# Mutating a nanobody against a bacterial cupin

An arginine projects from a helix of the target, a bacterial cupin type-2 domain-containing protein, with a phenylalanine and a tryptophan of the starting nanobody resting against it. The rest of the site spreads mainly over strands and loops. All structures and binding effects described here are computed, so they are presumably sensible estimates but not measurements.

Target sequence: MGSTETKAFVLAGVIMKPLLSGRQTNGQFCLLENISEGNTKTPIHVHADDDETIYVIEGELTAVVAGEPRQLTAGQSIFLQRGVPHQLMNVSGGSARYILIDTPAIFDKFLEEAGHEFRQGEAIVPPTQEEVDRLQSASRKFGITLLPDWPAEN

Starting nanobody: EVQLVESGGGVVQPGGSLRLSCAASGSVFSDAAMAWYRQAPGKQRELVALIISNDRTYSADSVKGRFTISRVNAKDTVYLQMNSLRPEDTALYYCYMDQWIGGRGGDYWGQGTLVTVSS

In silico complex, binder last:
Amino acid sequence: MGSTETKAFVLAGVIMKPLLSGRQTNGQFCLLENISEGNTKTPIHVHADDDETIYVIEGELTAVVAGEPRQLTAGQSIFLQRGVPHQLMNVSGGSARYILIDTPAIFDKFLEEAGHEFRQGEAIVPPTQEEVDRLQSASRKFGITLLPDWPAEN
Amino acid sequence: EVQLVESGGGVVQPGGSLRLSCAASGSVFSDAAMAWYRQAPGKQRELVALIISNDRTYSADSVKGRFTISRVNAKDTVYLQMNSLRPEDTALYYCYMDQWIGGRGGDYWGQGTLVTVSS
Repeated sequence: MGSTETKAFVLAGVIMKPLLSGRQTNGQFCLLENISEGNTKTPIHVHADDDETIYVIEGELTAVVAGEPRQLTAGQSIFLQRGVPHQLMNVSGGSARYILIDTPAIFDKFLEEAGHEFRQGEAIVPPTQEEVDRLQSASRKFGITLLPDWPAEN
Repeated sequence: EVQLVESGGGVVQPGGSLRLSCAASGSVFSDAAMAWYRQAPGKQRELVALIISNDRTYSADSVKGRFTISRVNAKDTVYLQMNSLRPEDTALYYCYMDQWIGGRGGDYWGQGTLVTVSS
């Protein structure tokens, strides 16, 4: 028997590893472990059909919920309900590791279409235009709306 | 090409009401997300209200309970009902639409309609 390759993805500069898929949970949730190296941010976005829960294991994250920043450190959590715009950022300069729970399980399928498979030793670099286009296409398919950045584009 | 046209701005006293409208024309997706943003003098543009593909809505905390976004007929027109207006609501109000075309997302903005709330 050959070994199987570890399946982690890169999306928006974050390494994301599915730990429990929607298939395993009968569609009830998916669970991921994410690593965000310093100076990263997701697009501002809104989910139509799923909620996200974040639990920080190590490091520092900033969750901007409806324009209001909230700093999260190890052991802290936040619930990002559907219909509310949010953005996750790591502006600490160091690594952050956190758990993402998505209810119901939508994000695991979204990640497979929006991201690319992480290869051991890969440098995390800014996305190409093709990767941005794929993110936008997958977002629309899975009920996610991307919004202009908070204040940076005024 | 997509064009957004806002109307309904004006001068109103504190406590008054206004209804803004935004008509989208051109090649649009019927379920595109649409929003209202505002920019007050000396401030950055901020999201005021949003309506997404399943007609779920969001309103910023500063206007929650006073402003209501809605979409009617064919989903190519959105309204912002603004009640109990305050001087702090004075701003240029922009319609925004997120439309994806050919693998590219697009940010479409109207030219804005001015709302002035003064005693």

Numbering runs sequentially along each chain, not by an antibody scheme. In the binder's CDR2, Leu50 lies against target Val46 and Leu147, Ile52 against Val46 and Ala48, and Tyr58 against Ala66, Val84 and Pro85. In CDR3, Tyr96 meets target Pro148, and Trp100 covers Gln136, Ser137 and the helical arginine, Arg140. Each round mutates the incumbent, the best design so far.

## Round 1: L50Y/R56W

Predicted binding for L50Y/R56W shows a large loss relative to the incumbent. Binder Leu50 had nestled against target Val46 and Leu147, and Arg56 against target Arg82 and Gly83. The variant cannot be placed reliably. Bulky rings may crowd these surfaces, although neither mutation can be blamed alone.

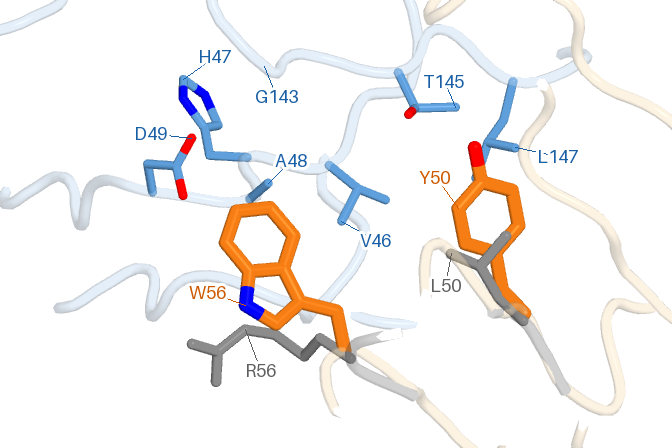
L50Y/R56W laid onto the earlier pose near target Val46, Ala48 and Leu147, with old side chains gray, new ones orange and target residues blue. Dashes in these pictures mark polar contacts in a single prediction; the text follows the consensus of the predictions, so the two can differ.

## Round 2: D98I/G105M

Engineered into the incumbent, D98I/G105M loosens predicted binding. Binder Asp98 had only grazed target Arg140, Thr145 and Leu146, while the Gly105 backbone hydrogen-bonded to target Gln136. No dependable binding mode emerges. Losing either a negative charge near the arginine or the flexibility of glycine could be responsible.

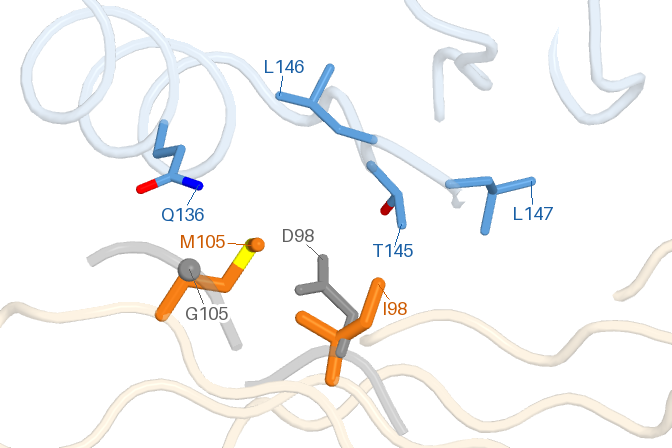
D98I/G105M with target Gln136, Thr145, Leu146 and Leu147.

## Round 3: I101P/G105S

Under I101P/G105S, computed affinity moves upward, and both mutations are carried forward. Binder position 105 exchanges its backbone hydrogen bond with target Gln136 for a bond from serine to the backbone of Leu146. Framework Gln44 also gains a bond to the backbone of target Ala152. Position 101 makes no persistent contact before or after, though proline may stiffen the loop, so the credit cannot be divided.

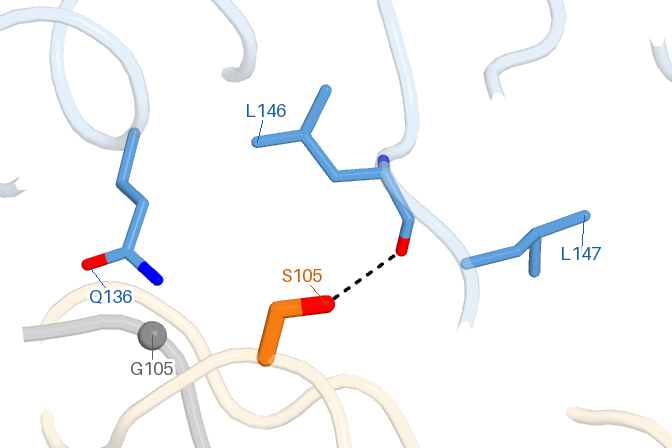
G105S with target Gln136, Leu146 and Leu147.

## Round 4: Y58V

The Y58V variant's engagement with the target is expected to fade sharply. Binder Tyr58 had spanned target Ala66, Val84 and Pro85, and with valine the nanobody's placement becomes uncertain. A short, branched side chain probably cannot cover this nonpolar patch as a ring does.

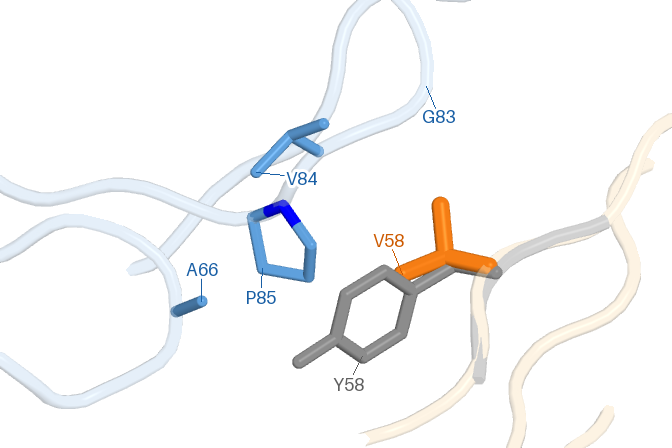
Y58V laid onto the earlier pose beside target Ala66, Val84 and Pro85.

## Round 5: R104D

Modelling R104D against the target places it below the incumbent. Binder Arg104 had brushed target Gln129 and Gln136, whereas aspartate holds no lasting contact. Binder Gln44 and Asn54 lose their hydrogen bonds to the target backbone at Ala152 and Ala48, although Arg56 picks up the latter. Reversing a peripheral charge seems to disturb distant parts of the interface.

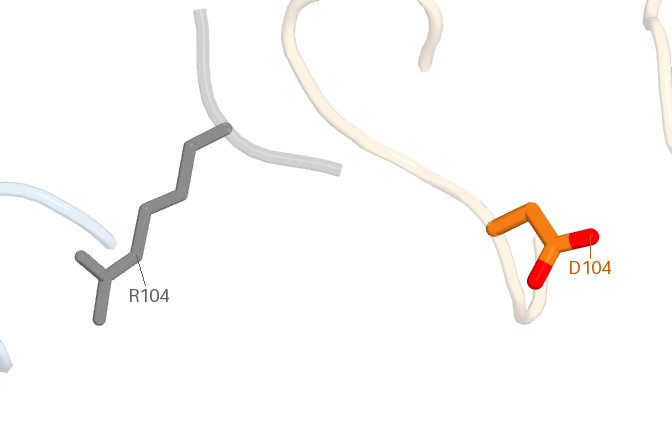
R104D with the old binder laid onto the new pose and no target residue near enough to draw.

## Round 6: Y96F/G106Y

For Y96F/G106Y, the computed result is a large loss of binding. Binder Tyr96 had rested on target Pro148, with Gly106 just within reach of it, and the variant finds no convincing orientation. The missing hydroxyl may matter, or a ring replacing glycine may distort CDR3.

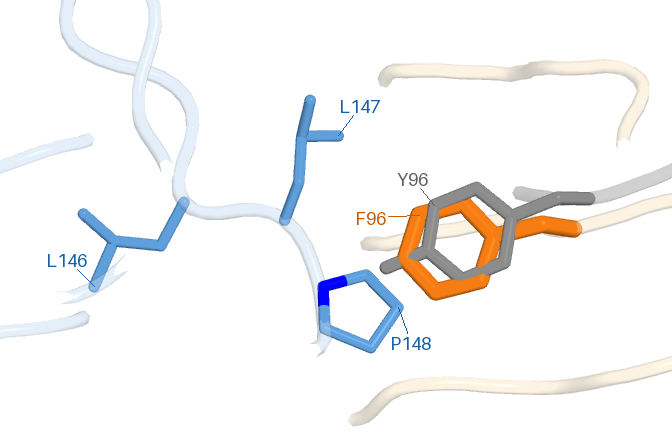
Y96F with target Leu146, Leu147 and Pro148.

## Round 7: Y58L

Introduced into the incumbent, Y58L greatly loosens modelled binding. Again there is no trustworthy complex to inspect. Leucine is hydrophobic and longer than valine, so the target's Ala66, Val84 and Pro85 patch appears to need more than nonpolar character, perhaps a flat face against the proline.

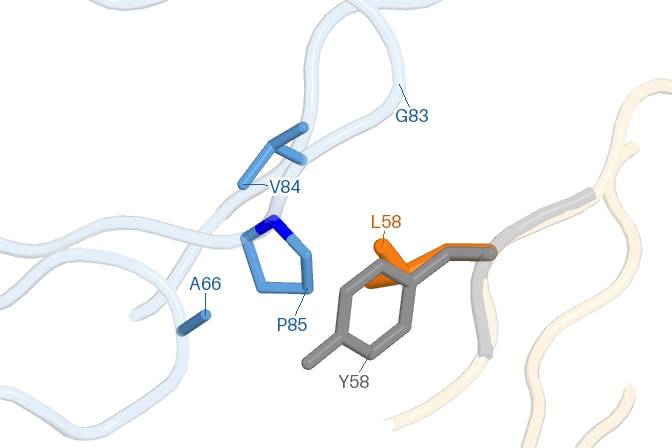
Y58L laid onto the earlier pose beside target Ala66, Val84 and Pro85.

## Round 8: Y96E/S105D

Under Y96E/S105D, predicted affinity falls steeply. The nanobody adopts a different pose, in which Glu96 forms a salt bridge with target Lys41 in place of tyrosine's contact with Pro148. Binder Asp105 loses serine's bond to target Leu146. The new ion pair apparently does not repay the cost of leaving the original arrangement.

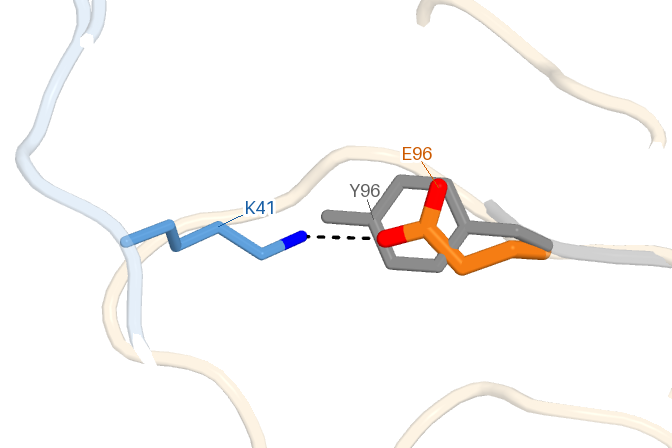
Y96E and target Lys41, with the old binder laid onto the new pose.

## Round 9: Y96W

The Y96W variant's engagement is predicted to intensify, making it the new incumbent. Binder Trp96 keeps target Pro148 and extends to Leu147, while framework Tyr37 also settles against Pro148. The broader indole ring plausibly buries more nonpolar surface, outweighing the lost bond from binder Gln44 to target Ala152.

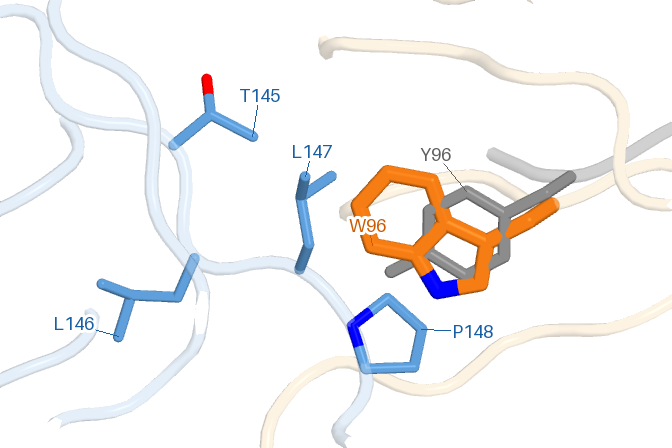
Y96W with target Thr145, Leu146, Leu147 and Pro148.

## Round 10: I52S/Y58T

Prediction places I52S/Y58T far below the incumbent. Binder Ile52 had covered target Val46 and Ala48, and Tyr58 the patch around target Pro85. With both replaced by small polar residues, no well-defined complex results, probably because too much hydrophobic contact disappears.

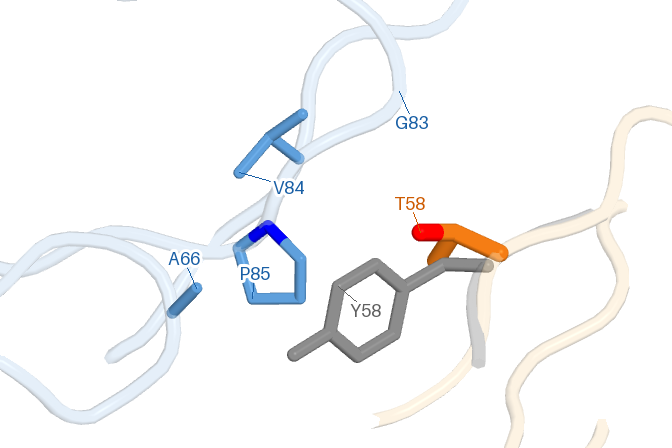
Y58T laid onto the earlier pose beside target Ala66, Val84 and Pro85.

## Round 11: R56Y

Modelled binding for R56Y shows a loss relative to the incumbent. Binder Arg56 sits close to target Arg82, so removing a like charge might seem helpful. Yet tyrosine keeps only the Arg82 contact and gives up Gly83, and a hydrogen bond that the incumbent makes from Asn54 to target Asp49 disappears. The fit of the flexible arginine may be worth more than any repulsion costs.

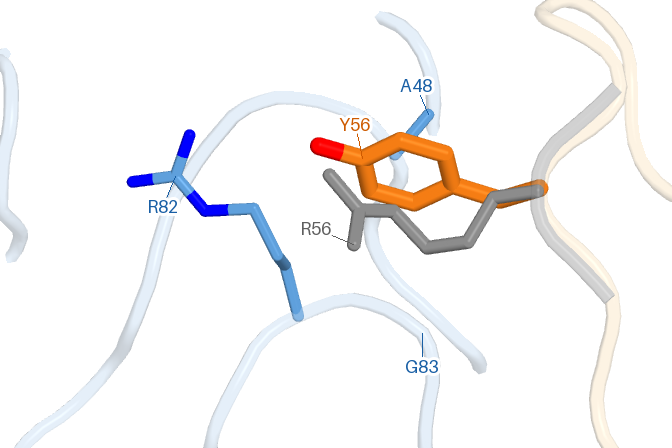
R56Y with target Ala48, Arg82 and Gly83.

## Round 12: I52Y/N54S

Built into the incumbent, I52Y/N54S is expected to loosen binding severely. Binder Ile52 had touched target Val46 and Ala48, while Asn54 bonded to Asp49 and the Ala48 backbone. The variant's position is unresolved. Tyrosine may be too large, serine too short, or both.

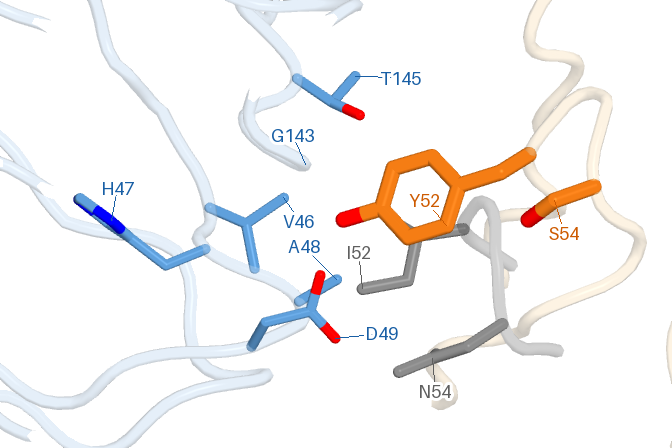
I52Y/N54S with target Val46, His47, Ala48 and Asp49.

## Round 13: Y58T/W100Y

With Y58T/W100Y, computed affinity moves downward. Binder Thr58 retains target Pro85 but loses Ala66 and Val84, and Tyr100 retains Arg140 but loses Gln136 and Ser137. The bond from binder Asn54 to target Asp49 also goes. Both smaller side chains cover less of the target, which likely explains the decline.

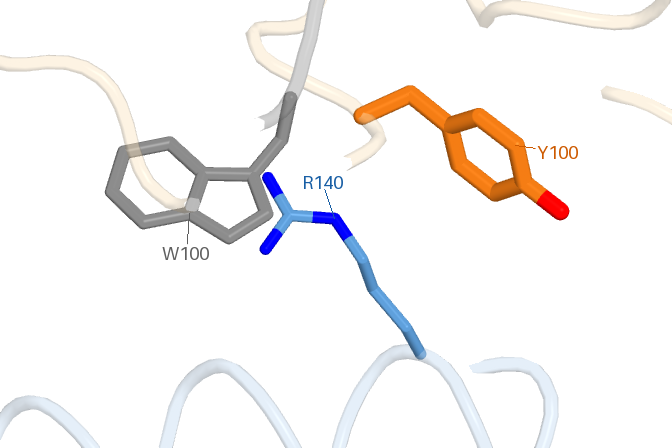
W100Y and target Arg140, with the old binder laid onto the new pose.

## Round 14: L50N/Y58F

The L50N/Y58F variant's predicted engagement fades drastically, and no reliable pose remains. Asparagine puts a polar amide where binder Leu50 met target Val46 and Leu147, while phenylalanine removes only the hydroxyl of Tyr58. The first change looks chemically harsher, but this round cannot separate them.

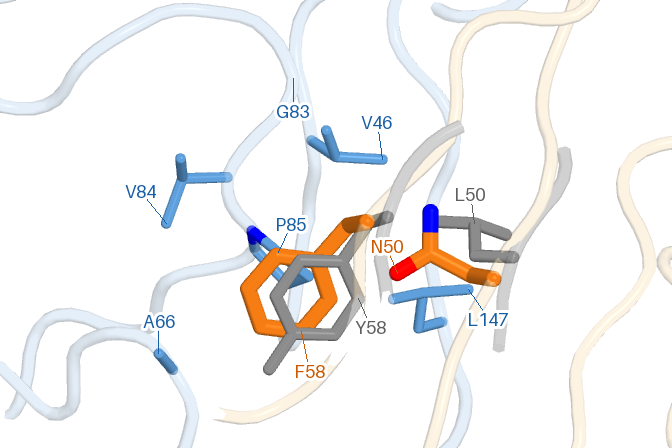
L50N/Y58F with target Val46, Ala66, Val84, Pro85 and Leu147.

## Round 15: I52F

Modelling puts I52F far below the incumbent. Binder Phe52 keeps target Val46 and Ala48 and adds His47 and Thr145. However, binder Arg56 loses target Gly83, and Tyr58 loses Ala66. The ring may wedge the rest of CDR2 away, so that more contact at one position yields a poorer overall fit.

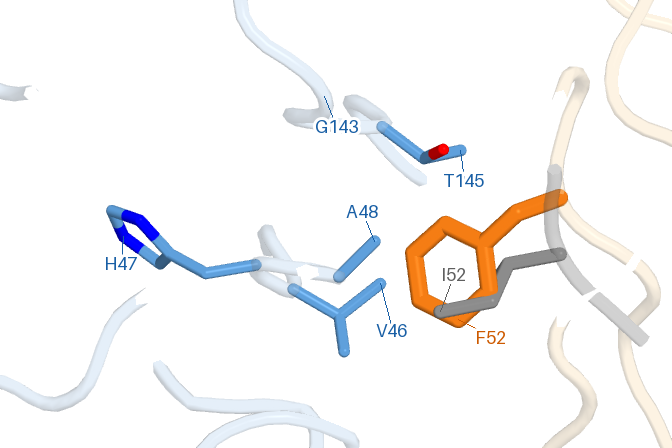
I52F with target Val46, His47, Ala48 and Thr145.

## Round 16: S53R/D98E

For S53R/D98E, the predicted result is a gain in binding, and both mutations join the incumbent. Binder Ser53 had scarcely reached target Ala48, whereas Arg53 forms a salt bridge with Asp49 and leans on Gly143. Binder Glu98 replaces aspartate's glancing contacts with a salt bridge to target Arg140.

That arginine also gains a backbone hydrogen bond from binder Gln99 and contact with Pro101, while binder Asn54 releases target Asp49. Longer side chains seem to bring complementary charges within reach, though neither mutation is tested alone.

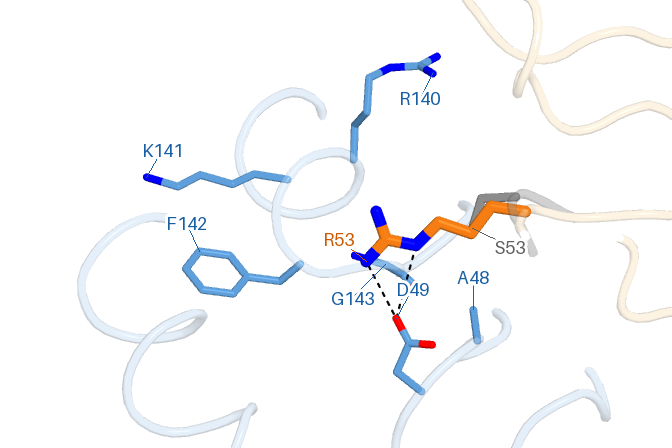
S53R with target Ala48, Asp49, Arg140 and Gly143.

## Round 17: Y58F

Engineered into the incumbent, Y58F roughly preserves predicted binding and is not adopted. Binder Phe58 covers target Ala66, Val84 and Pro85 just as tyrosine does, and Gln44 gains a bond to the backbone of target Pro151. The ring thus appears to matter more than the hydroxyl, which points to L50N as the likelier cause of the loss in round 14.

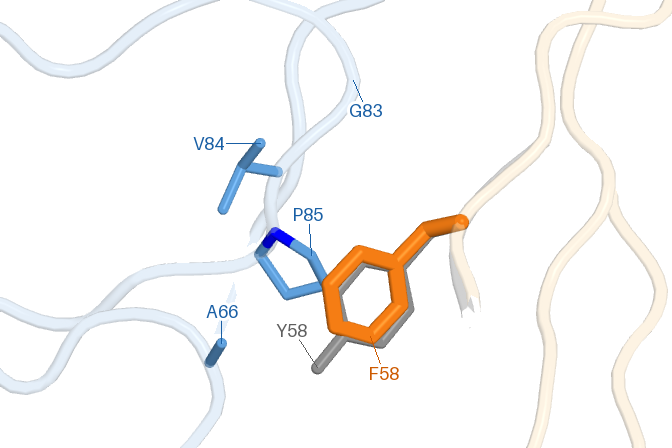
Y58F with target Ala66, Gly83, Val84 and Pro85.

## Round 18: L50P/Q99D

Under L50P/Q99D, modelled affinity drops a long way. Binder Pro50 keeps target Leu147 but trades Val46 for Pro85, and Asp99 keeps the backbone bond to Arg140 but loses Gln136. Among other shifts, binder Arg53 and Arg56 leave target Gly143 and Gly83, and binder Asp61 approaches the similarly charged target Glu68. Proline may distort the strand supporting CDR2, although Q99D could contribute too.

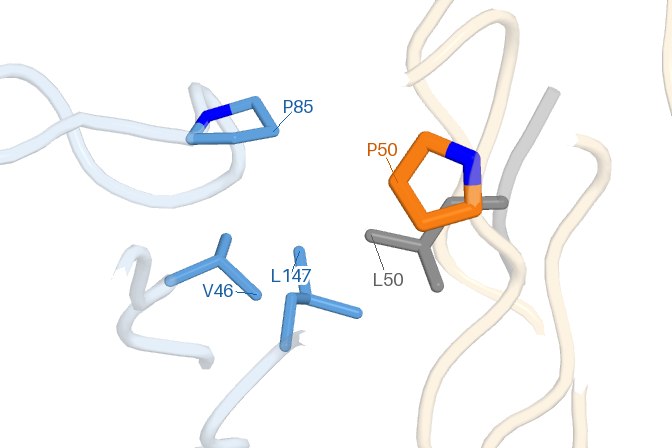
L50P with target Val46, Pro85 and Leu147.

## S53R/Y96W/D98E/I101P/G105S

The best design is the incumbent from round 16, which is predicted to bind far better than the starting nanobody and has a confidently modelled interface.

Final sequence: EVQLVESGGGVVQPGGSLRLSCAASGSVFSDAAMAWYRQAPGKQRELVALIIRNDRTYSADSVKGRFTISRVNAKDTVYLQMNSLRPEDTALYYCWMEQWPGGRSGDYWGQGTLVTVSS

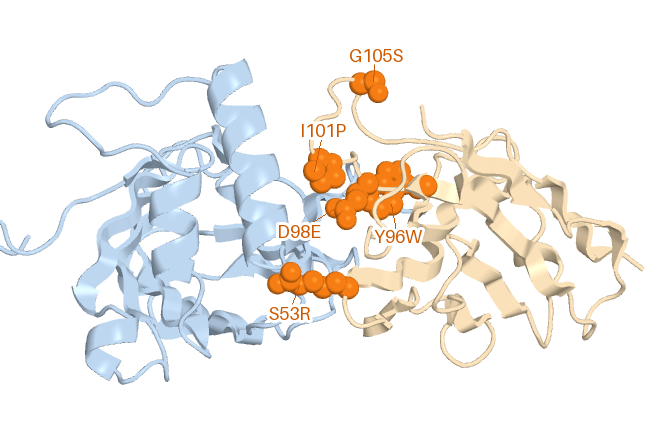
The whole final complex, with the target pale blue, the binder pale orange and the side chains that differ from the start as orange spheres.

The predictions favor a hydrophobic centre of closely matched shape. Binder Leu50 and Ile52 supply medium-sized aliphatic side chains for target Val46, Ala48 and Leu147. Binder position 58 needs an aromatic ring, tyrosine or phenylalanine, over target Ala66, Val84 and Pro85, and position 96 does best with tryptophan against Leu147 and Pro148.

Around this centre, they favor long, complementary charges, tested as a pair: binder Arg53 for target Asp49 and binder Glu98 for target Arg140. The binder's Pro101 and Ser105 also help as a pair, although the serine's hydrogen bond is not evident in the final interface. Its Arg56 is preferred to tyrosine, and its Arg104 to aspartate.

The changes to avoid are a ring at binder position 52 and loss of the ring at 58. On the weaker evidence of paired mutations, replacing Leu50 or putting acids at 96 and 105 is also unfavorable. In these models, a new contact tends to pay only when the existing packing survives it.